Client: My target is a bacterial ABM domain-containing protein: MATVLFVVKASITPDQEAAFNRWYDTEHCPELLQFKGALSARRYKAIMGEDRYQYMAVYEFESEETFQRFLTSEHLATLKKKYDAAFGRVSERARSAYVQVFP

My starting nanobody is: QVQLQESGGGLVQPGGSLRLSCAASGFISSITDMYWVRQAPEKGLEWVSTIIVVDGRTYYKDSVKGRFTVSRDNAKNTLYLQMNSLKPEDAAQYYCAALVNTRNDFDLYRGQGTQVTVSS

Predicted starting complex, target first:
């Protein structure tokens, strides 16, 4: 069954970068993975090309149905509220989603 | 800042049809996606359908494909769900929801719902 990637790019002010990464890695990604059907969370740092965002979180969901349920869930609403409280004023995000077309 | 008001629920026999409506008001120019979700007693919220506002693309939960049709009247800012060939399994409180993209985030607004009952 085709999976879905939820892709969240972020920029963060230099003075908050270390705290942002520690929080993201130890709290935010693990909390998102508690949603049933979230298969993985991986974070990447930009190393090449022209991209205004320094970091990219990639979450894989087991199906499009699971992703649509996540998107409309209280779980996501809670994650957003925590993010905004901690880093909303010092970061910017761009979000997109992709359905697996290969294999 | 977005208000959603559902209507059109009711009691229908198996095989019957209902059309749900959702009127959107408030700060509606920022809505990017609209949804139907449903909840049966003692069950979680279940996604049913999505419509993308800018281009009208639609998506459906597999179990409702071919039976349900989501549409939107842009002039009236109203979302519809045409439900045909209704089954007992479709009985639920149906909610309209709208996604609003903001600069750093997105917000989801949801109405109070309308009840669909399917009885034999």
């Amino acid at each position: 069954m085709a999976t879905v990637l939820f892709v969240v790019k972020a920029s963060i002010t230099p003075d908050q970068e270390a705290a942002f990464n520690r929080w993201y890695d130890t709290e935010h990604c693990p909390e998102l993975l508690q949603f049933k059907g979230a298969l993985s969370a991986r974070r990447y740092k930009a190393i090449m090309g022209e991209d205004r965002y320094q970091y990219m979180a990639v979450y894989e969901f087991e199906s499009e149905e699971t992703f649509q349920r996540f998107l409309t869930s209280e779980h996501l609403a809670t994650l957003k509220k925590k993010y905004d409280a901690a880093f909303g004023r010092v970061s910017e995000r761009a979000r997109s989603a992709y359905v697996q077309v290969f294999p | 800042q977005v208000q959603l008001q559902e209507s059109g629920g009711g009691l229908v026999q198996p095989g019957g049809s209902l059309r749900l409506s959702c009127a959107a008001s408030g700060f509606i120019s920022s809505i990017t996606d609209m949804y139907w979700v449903r909840q049966a007693p003692e069950k979680g919220l279940e996604w049913v359908s999505t419509i993308i506002v800018v281009d009208g693309r639609t998506y459906y939960k597999d179990s409702v494909k071919g039976r349900f049709t989501v549409s939107r009247d842009n002039a009236k800012n109203t979302l519809y769900l045409q439900m045909n060939s209704l089954k007992p399994e479709d009985a639920a409180q149906y909610y309209c929801a709208a996604l609003v993209n903001t600069r750093n985030d997105f917000d989801l607004y949801r109405g109070q719902g309308t009840q669909v009952t399917v009885s034999s």

How does it sit?

Consultant: The structures and binding effects here are all computed estimates that experiments would have to confirm. Numbering runs sequentially along each chain, without an antibody scheme.

Binder Y35, V37 and L108 rest against target T72, while binder W47 lies against target E65 and Q68 on the same helical face. In CDR3, F106 nestles among target L71, L76 and R95. Beside it, D105 forms salt bridges with target K80, R93 and R95, and binder D107 also pairs with K80.

Client: R103->S, D105->S and L108->K: good idea or bad idea for binding?

Consultant: Bad idea; predicted binding drops sharply. No reliable pose emerges, so I can only reason from the old contacts. Serine removes the charge facing three basic target residues, and lysine puts a charge where leucine met target T72. Binder R103 only grazed the target.

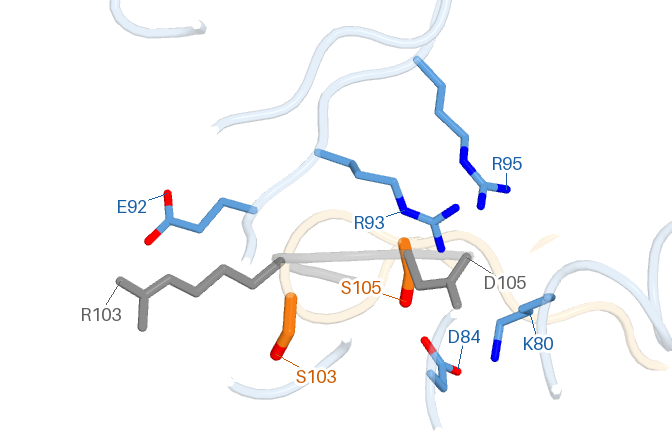
D105->S and R103->S laid onto the earlier pose, with old side chains gray, new ones orange, and target K80, D84, E92, R93 and R95 blue. Only one of the repeated predictions is pictured each time, with dashes for its possible hydrogen bonds; the text counts only contacts that most of the models share.

Client: Would D105->G with L108->F bind better or worse than the start?

Consultant: Far worse, by prediction, with no dependable placement. Glycine cannot make the aspartate's salt bridges, and phenylalanine may crowd target T72. Either could be responsible.

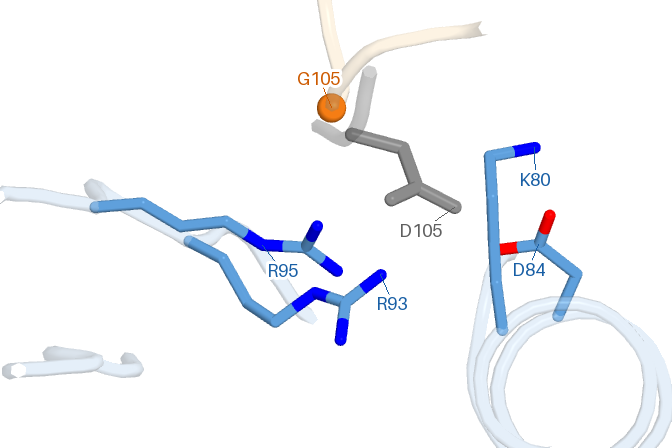
D105->G laid onto the earlier pose, near target K80, D84, R93 and R95.

Client: Is R103->W with F106->D worth pursuing?

Consultant: No, it is expected to bind much more weakly, and its position is unresolved. A short, charged side chain is probably a poor substitute for the ring against target L71 and L76, though the tryptophan may contribute.

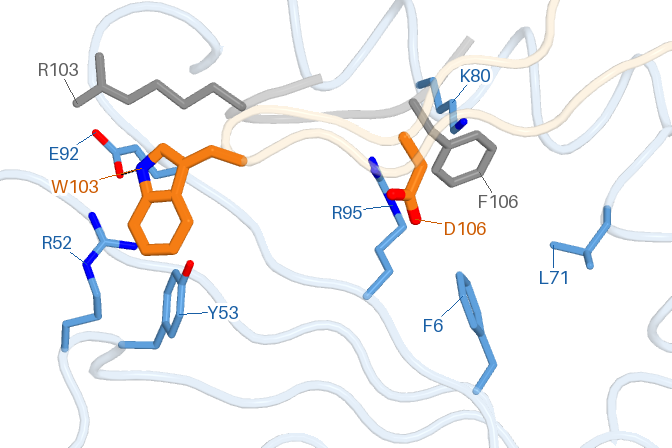
F106->D and R103->W, with target F6, R52, Y53, L71, K80, E92 and R95.

Client: Would I28->T with S29->F be a step backward?

Consultant: No, a predicted step forward, and both swaps carry on. Neither CDR1 position holds a lasting target contact, before or after. Elsewhere, binder Y59 now meets target Q68, binder K65 pairs with target E65, and the backbone of binder F106 hydrogen-bonds to target K80. The effect may be indirect, through loop shape.

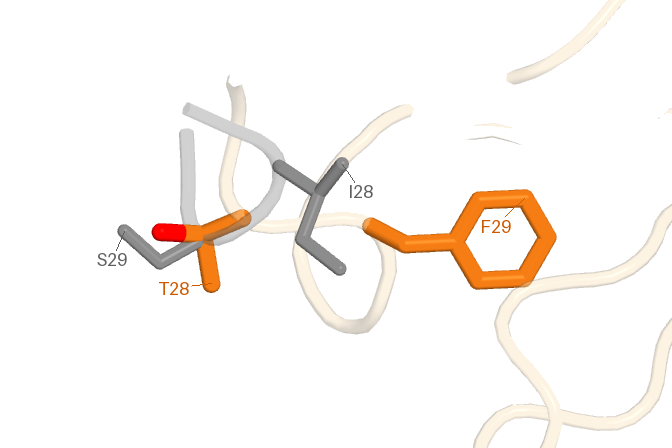
I28->T and S29->F, with the old binder laid onto the new pose and no target residue close enough to draw.

Client: D105->F plus F106->Q: good idea or bad?

Consultant: Bad; computed affinity falls steeply, and no convincing complex forms. In the best design so far, D105 pairs with target R93 and R95, while F106 lies against target L76 and R95. A ring at 105 apparently cannot make up for losing both the charge there and the ring at 106.

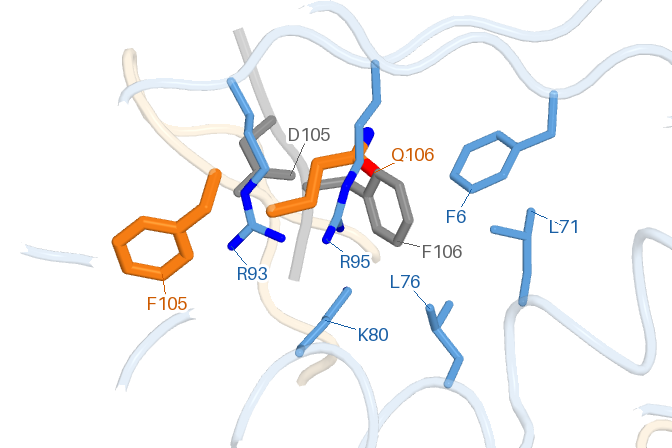
D105->F and F106->Q, with target F6, L71, L76, K80, R93 and R95.

Client: Would Y35->D with Y59->R bind better or worse than the best design so far?

Consultant: Much worse in the modelling, which leaves the pose uncertain. Binder Y35 hydrogen-bonds to target Q68 and touches T72; binder Y59 hydrogen-bonds to target E64 and leans on E64 and Q68. Arginine might seem suited to that glutamate, but the helical face may need the tyrosines' mix of flat surface and hydrogen bonding.

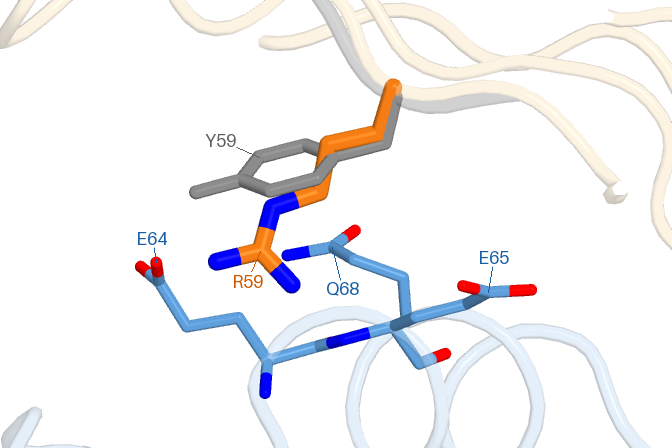
Y59->R laid onto the earlier pose, beside target E64, E65 and Q68.

Client: Is the Y35->V, F106->A and L108->P variant worth pursuing?

Consultant: No, predicted binding is far weaker, with no trustworthy pose. Two rings that touch the target shrink to small side chains, and proline may distort CDR3 near target T72. This round cannot separate those costs.

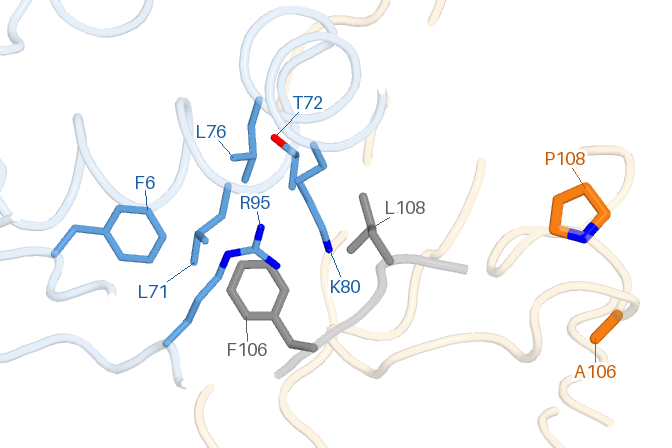
F106->A and L108->P laid onto the earlier pose, with target F6, L71, T72, L76, K80 and R95.

Client: Would V54->I, N101->L and L108->I set the binder back?

Consultant: No, modelled binding improves, and all three are kept. Positions 54 and 101 have no consistent target contact in either form. Position 108 trades its contact with target T72 for a light brush with L71, and binder L99 now settles against L71 too. That added nonpolar contact may help, but no single swap can take the credit.

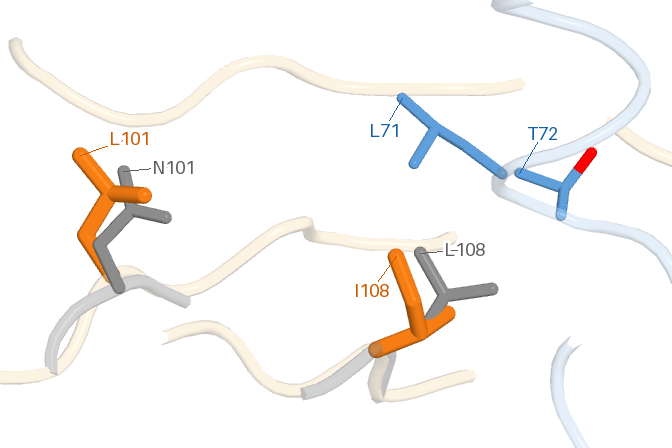
L108->I and N101->L, with target L71 and T72.

Client: How about D33->N, V100->R and L101->D: good idea or bad?

Consultant: Bad; expected affinity drops a long way. Positions 33 and 100 still lack stable target contacts. Salt bridges appear from binder D101 to target R95 and from binder R103 to target E92. However, binder Y35 loses its hydrogen bond to target Q68, and binder N104 loses both its contact with target A94 and its backbone pairing with R95. The new charge pairs seemingly do not compensate.

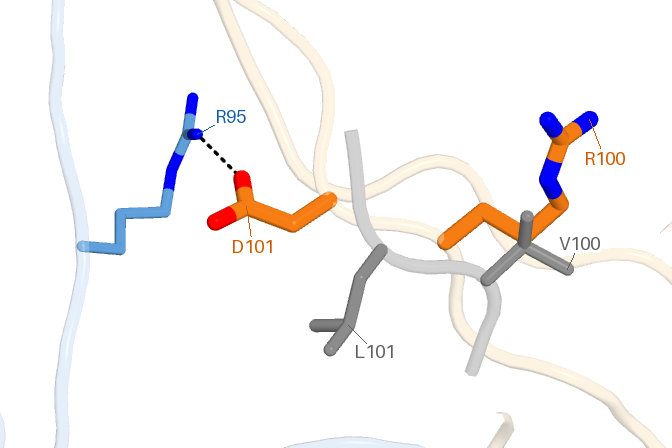
L101->D and V100->R, with target R95.

Client: Does D55->G, V100->L and L101->D come out better or worse?

Consultant: Far worse than the best design so far, as computed. None of these positions engages the target steadily, before or after. Binder D105 gains a salt bridge to target R93 but also approaches the negative D84, and binder N104 again lets go of target A94 and R95.

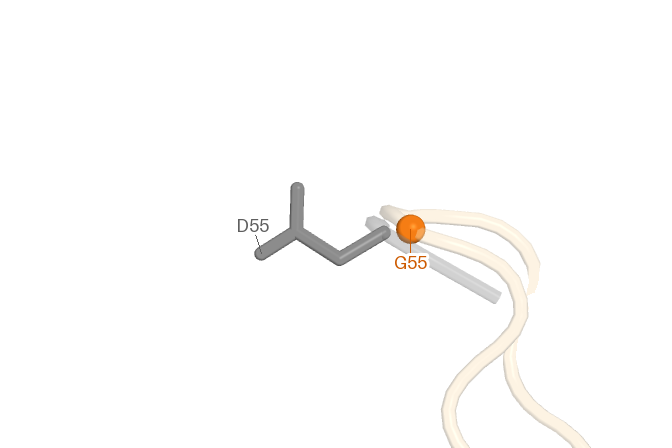
D55->G, with no target residue near enough to show.

Client: Is combining D33->N, D55->G and L101->D worthwhile?

Consultant: No, it is predicted to bind much less well, again without lasting contacts at the swapped positions. Binder W47 gains target T72, and binder D105 pairs with target K80 while nearing D84. The hydrogen bonds from binder Y35 to target Q68 and binder N104 to target R95 disappear. All three L101->D variants lose that backbone pairing, suggesting aspartate unsettles CDR3, although it never appears alone.

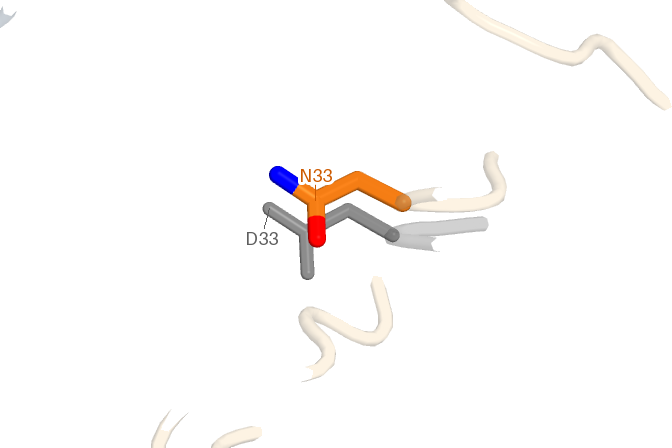
D33->N, with no target residue within drawing range.

Client: Would D105->S with I108->L be a step backward?

Consultant: Yes, a large one in the predictions, leaving no credible pose. Isoleucine only brushes target L71, and earlier designs dock with leucine at 108. Suspicion therefore falls on serine, which cannot keep the salt bridge to target R95.

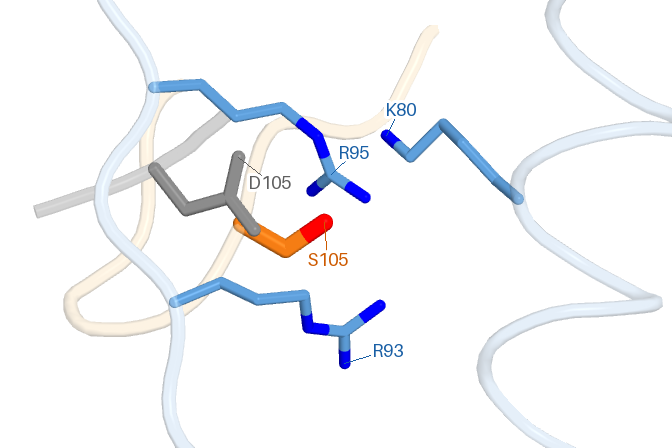
D105->S laid onto the earlier pose, near target K80, R93 and R95.

Client: I108->M alone: good idea or bad?

Consultant: Good idea; predicted affinity rises, and the swap stays. Where isoleucine skims target L71, methionine rests against both L71 and T72, probably because its longer, flexible chain follows the surface. Binder L99 loses target L71, but binder Y35 and W47 gain packing against target Q68 and T72, respectively.

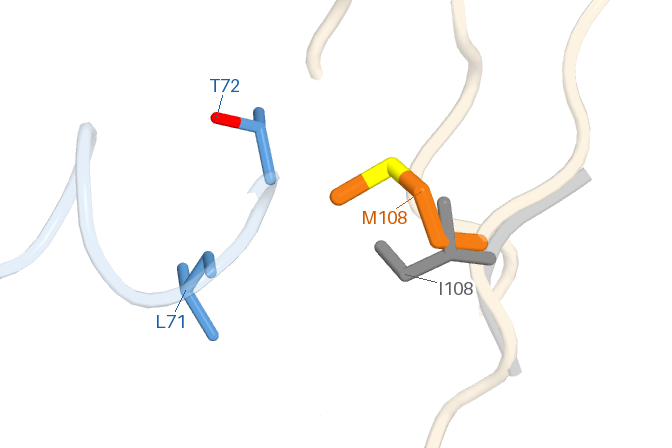
I108->M beside target L71 and T72.

Client: Would L101->N with F106->Y bind better or worse than that?

Consultant: Much worse, according to the model. Position 101 has no regular target contact either way. Binder F106 touches target F6, L71, L76 and R95, whereas tyrosine keeps only R95. Binder D105 gains salt bridges, but binder Y35 loses its hold on target Q68. The added hydroxyl plausibly suits the nonpolar patch poorly, though the swap at 101 may also matter.

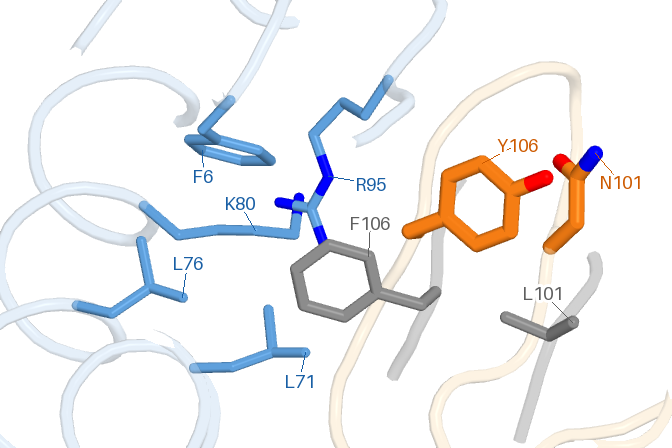
F106->Y and L101->N, with target F6, L71, L76, K80 and R95.

Client: Is D33->N, D55->N and M108->I worth following up?

Consultant: No, computed binding is far poorer. Isoleucine gives up target T72 and only skims L71; binder L99 regains L71, while binder W47 loses T72. This reverses the favorable methionine swap. Positions 33 and 55 make no persistent target contacts that would explain any further cost.

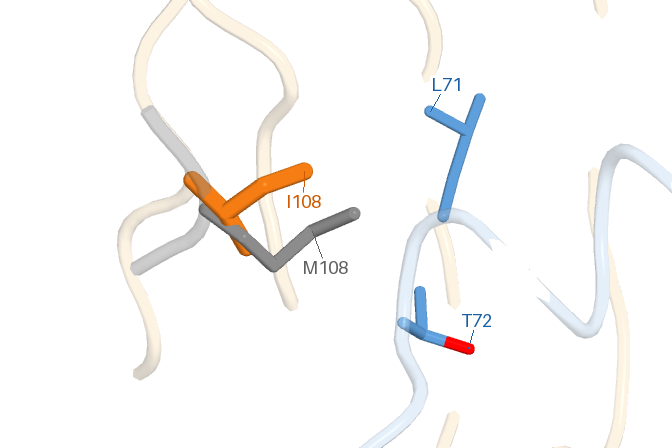
M108->I beside target L71 and T72.

Client: Would M108->W move the binder backward?

Consultant: Yes, expected binding worsens greatly, and the complex cannot be placed with confidence. Tryptophan is probably too bulky and rigid for the spot methionine fills against target L71 and T72.

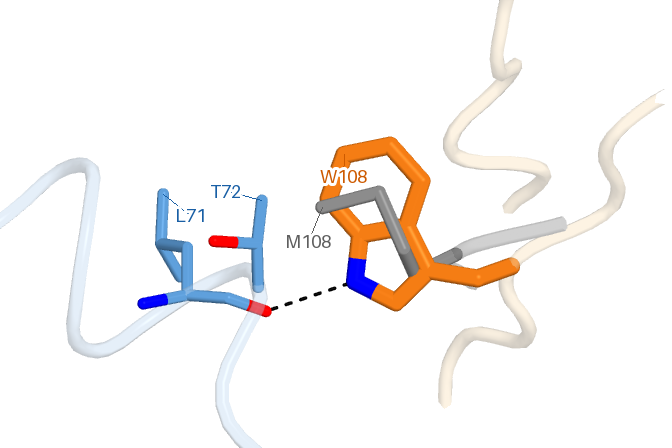
M108->W beside target L71 and T72.

Client: Y35->N, Y59->F and D105->G: good idea or bad?

Consultant: Bad; modelled binding falls heavily, without a settled pose. The swaps remove the ring against target Q68 and T72, the hydroxyl available to target E64, and the charge paired with target R95. Their individual shares are unknown.

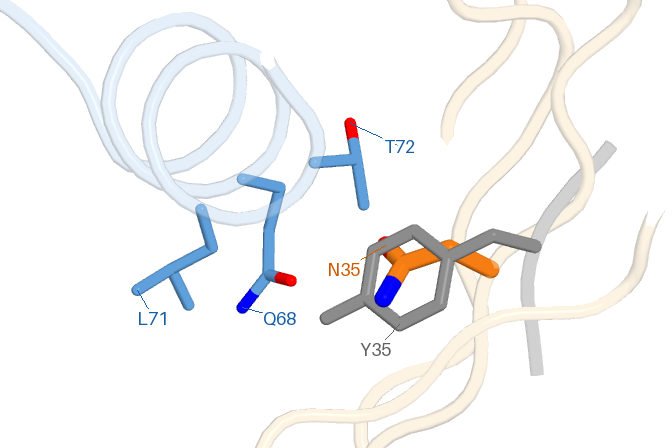
Y35->N, with target Q68, L71 and T72.

Client: Which design ranks highest overall?

Consultant: The one carrying I28->T, S29->F, V54->I, N101->L and L108->M relative to the start. It is predicted to bind far better, with moderate confidence in its interface. Its sequence is: QVQLQESGGGLVQPGGSLRLSCAASGFTFSITDMYWVRQAPEKGLEWVSTIIVIDGRTYYKDSVKGRFTVSRDNAKNTLYLQMNSLKPEDAAQYYCAALVLTRNDFDMYRGQGTQVTVSS

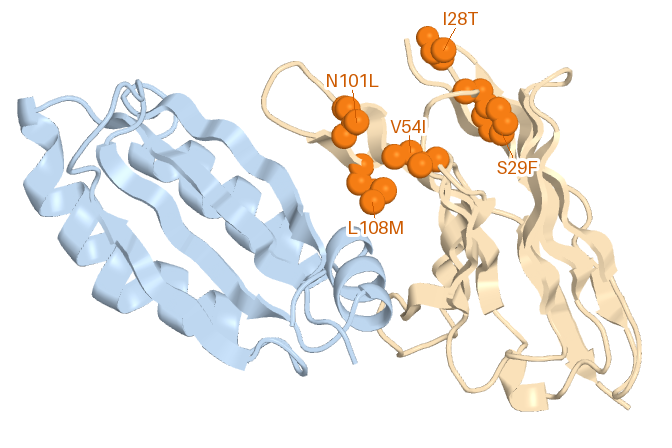
The whole final complex, with the target pale blue, the binder pale orange, and side chains that differ from the start as orange spheres.

Client: So what does this target want from a binder?

Consultant: The predictions favor a CDR3 with aspartate at 105 facing target R95, aspartate at 107 facing target K80, and phenylalanine between them against target F6, L71 and L76. They favor keeping binder N104 paired with the backbone of target R95. At binder 108, flexible, nonpolar methionine spans target L71 and T72, the one gain traced to a single swap.

Along the helical face, the favored design keeps aromatic Y35, W47 and Y59 around target Q68, with binder R57 and K65 meeting target E64 and E65. Threonine at 28, phenylalanine at 29, isoleucine at 54 and leucine at 101 accompany better predicted binding, perhaps indirectly.

The predictions argue against tryptophan at binder 108. From combined swaps, they also discourage removing the charge at 105, putting small or polar residues at 106 (even tyrosine), placing aspartate at 101, and giving up the ring at 35.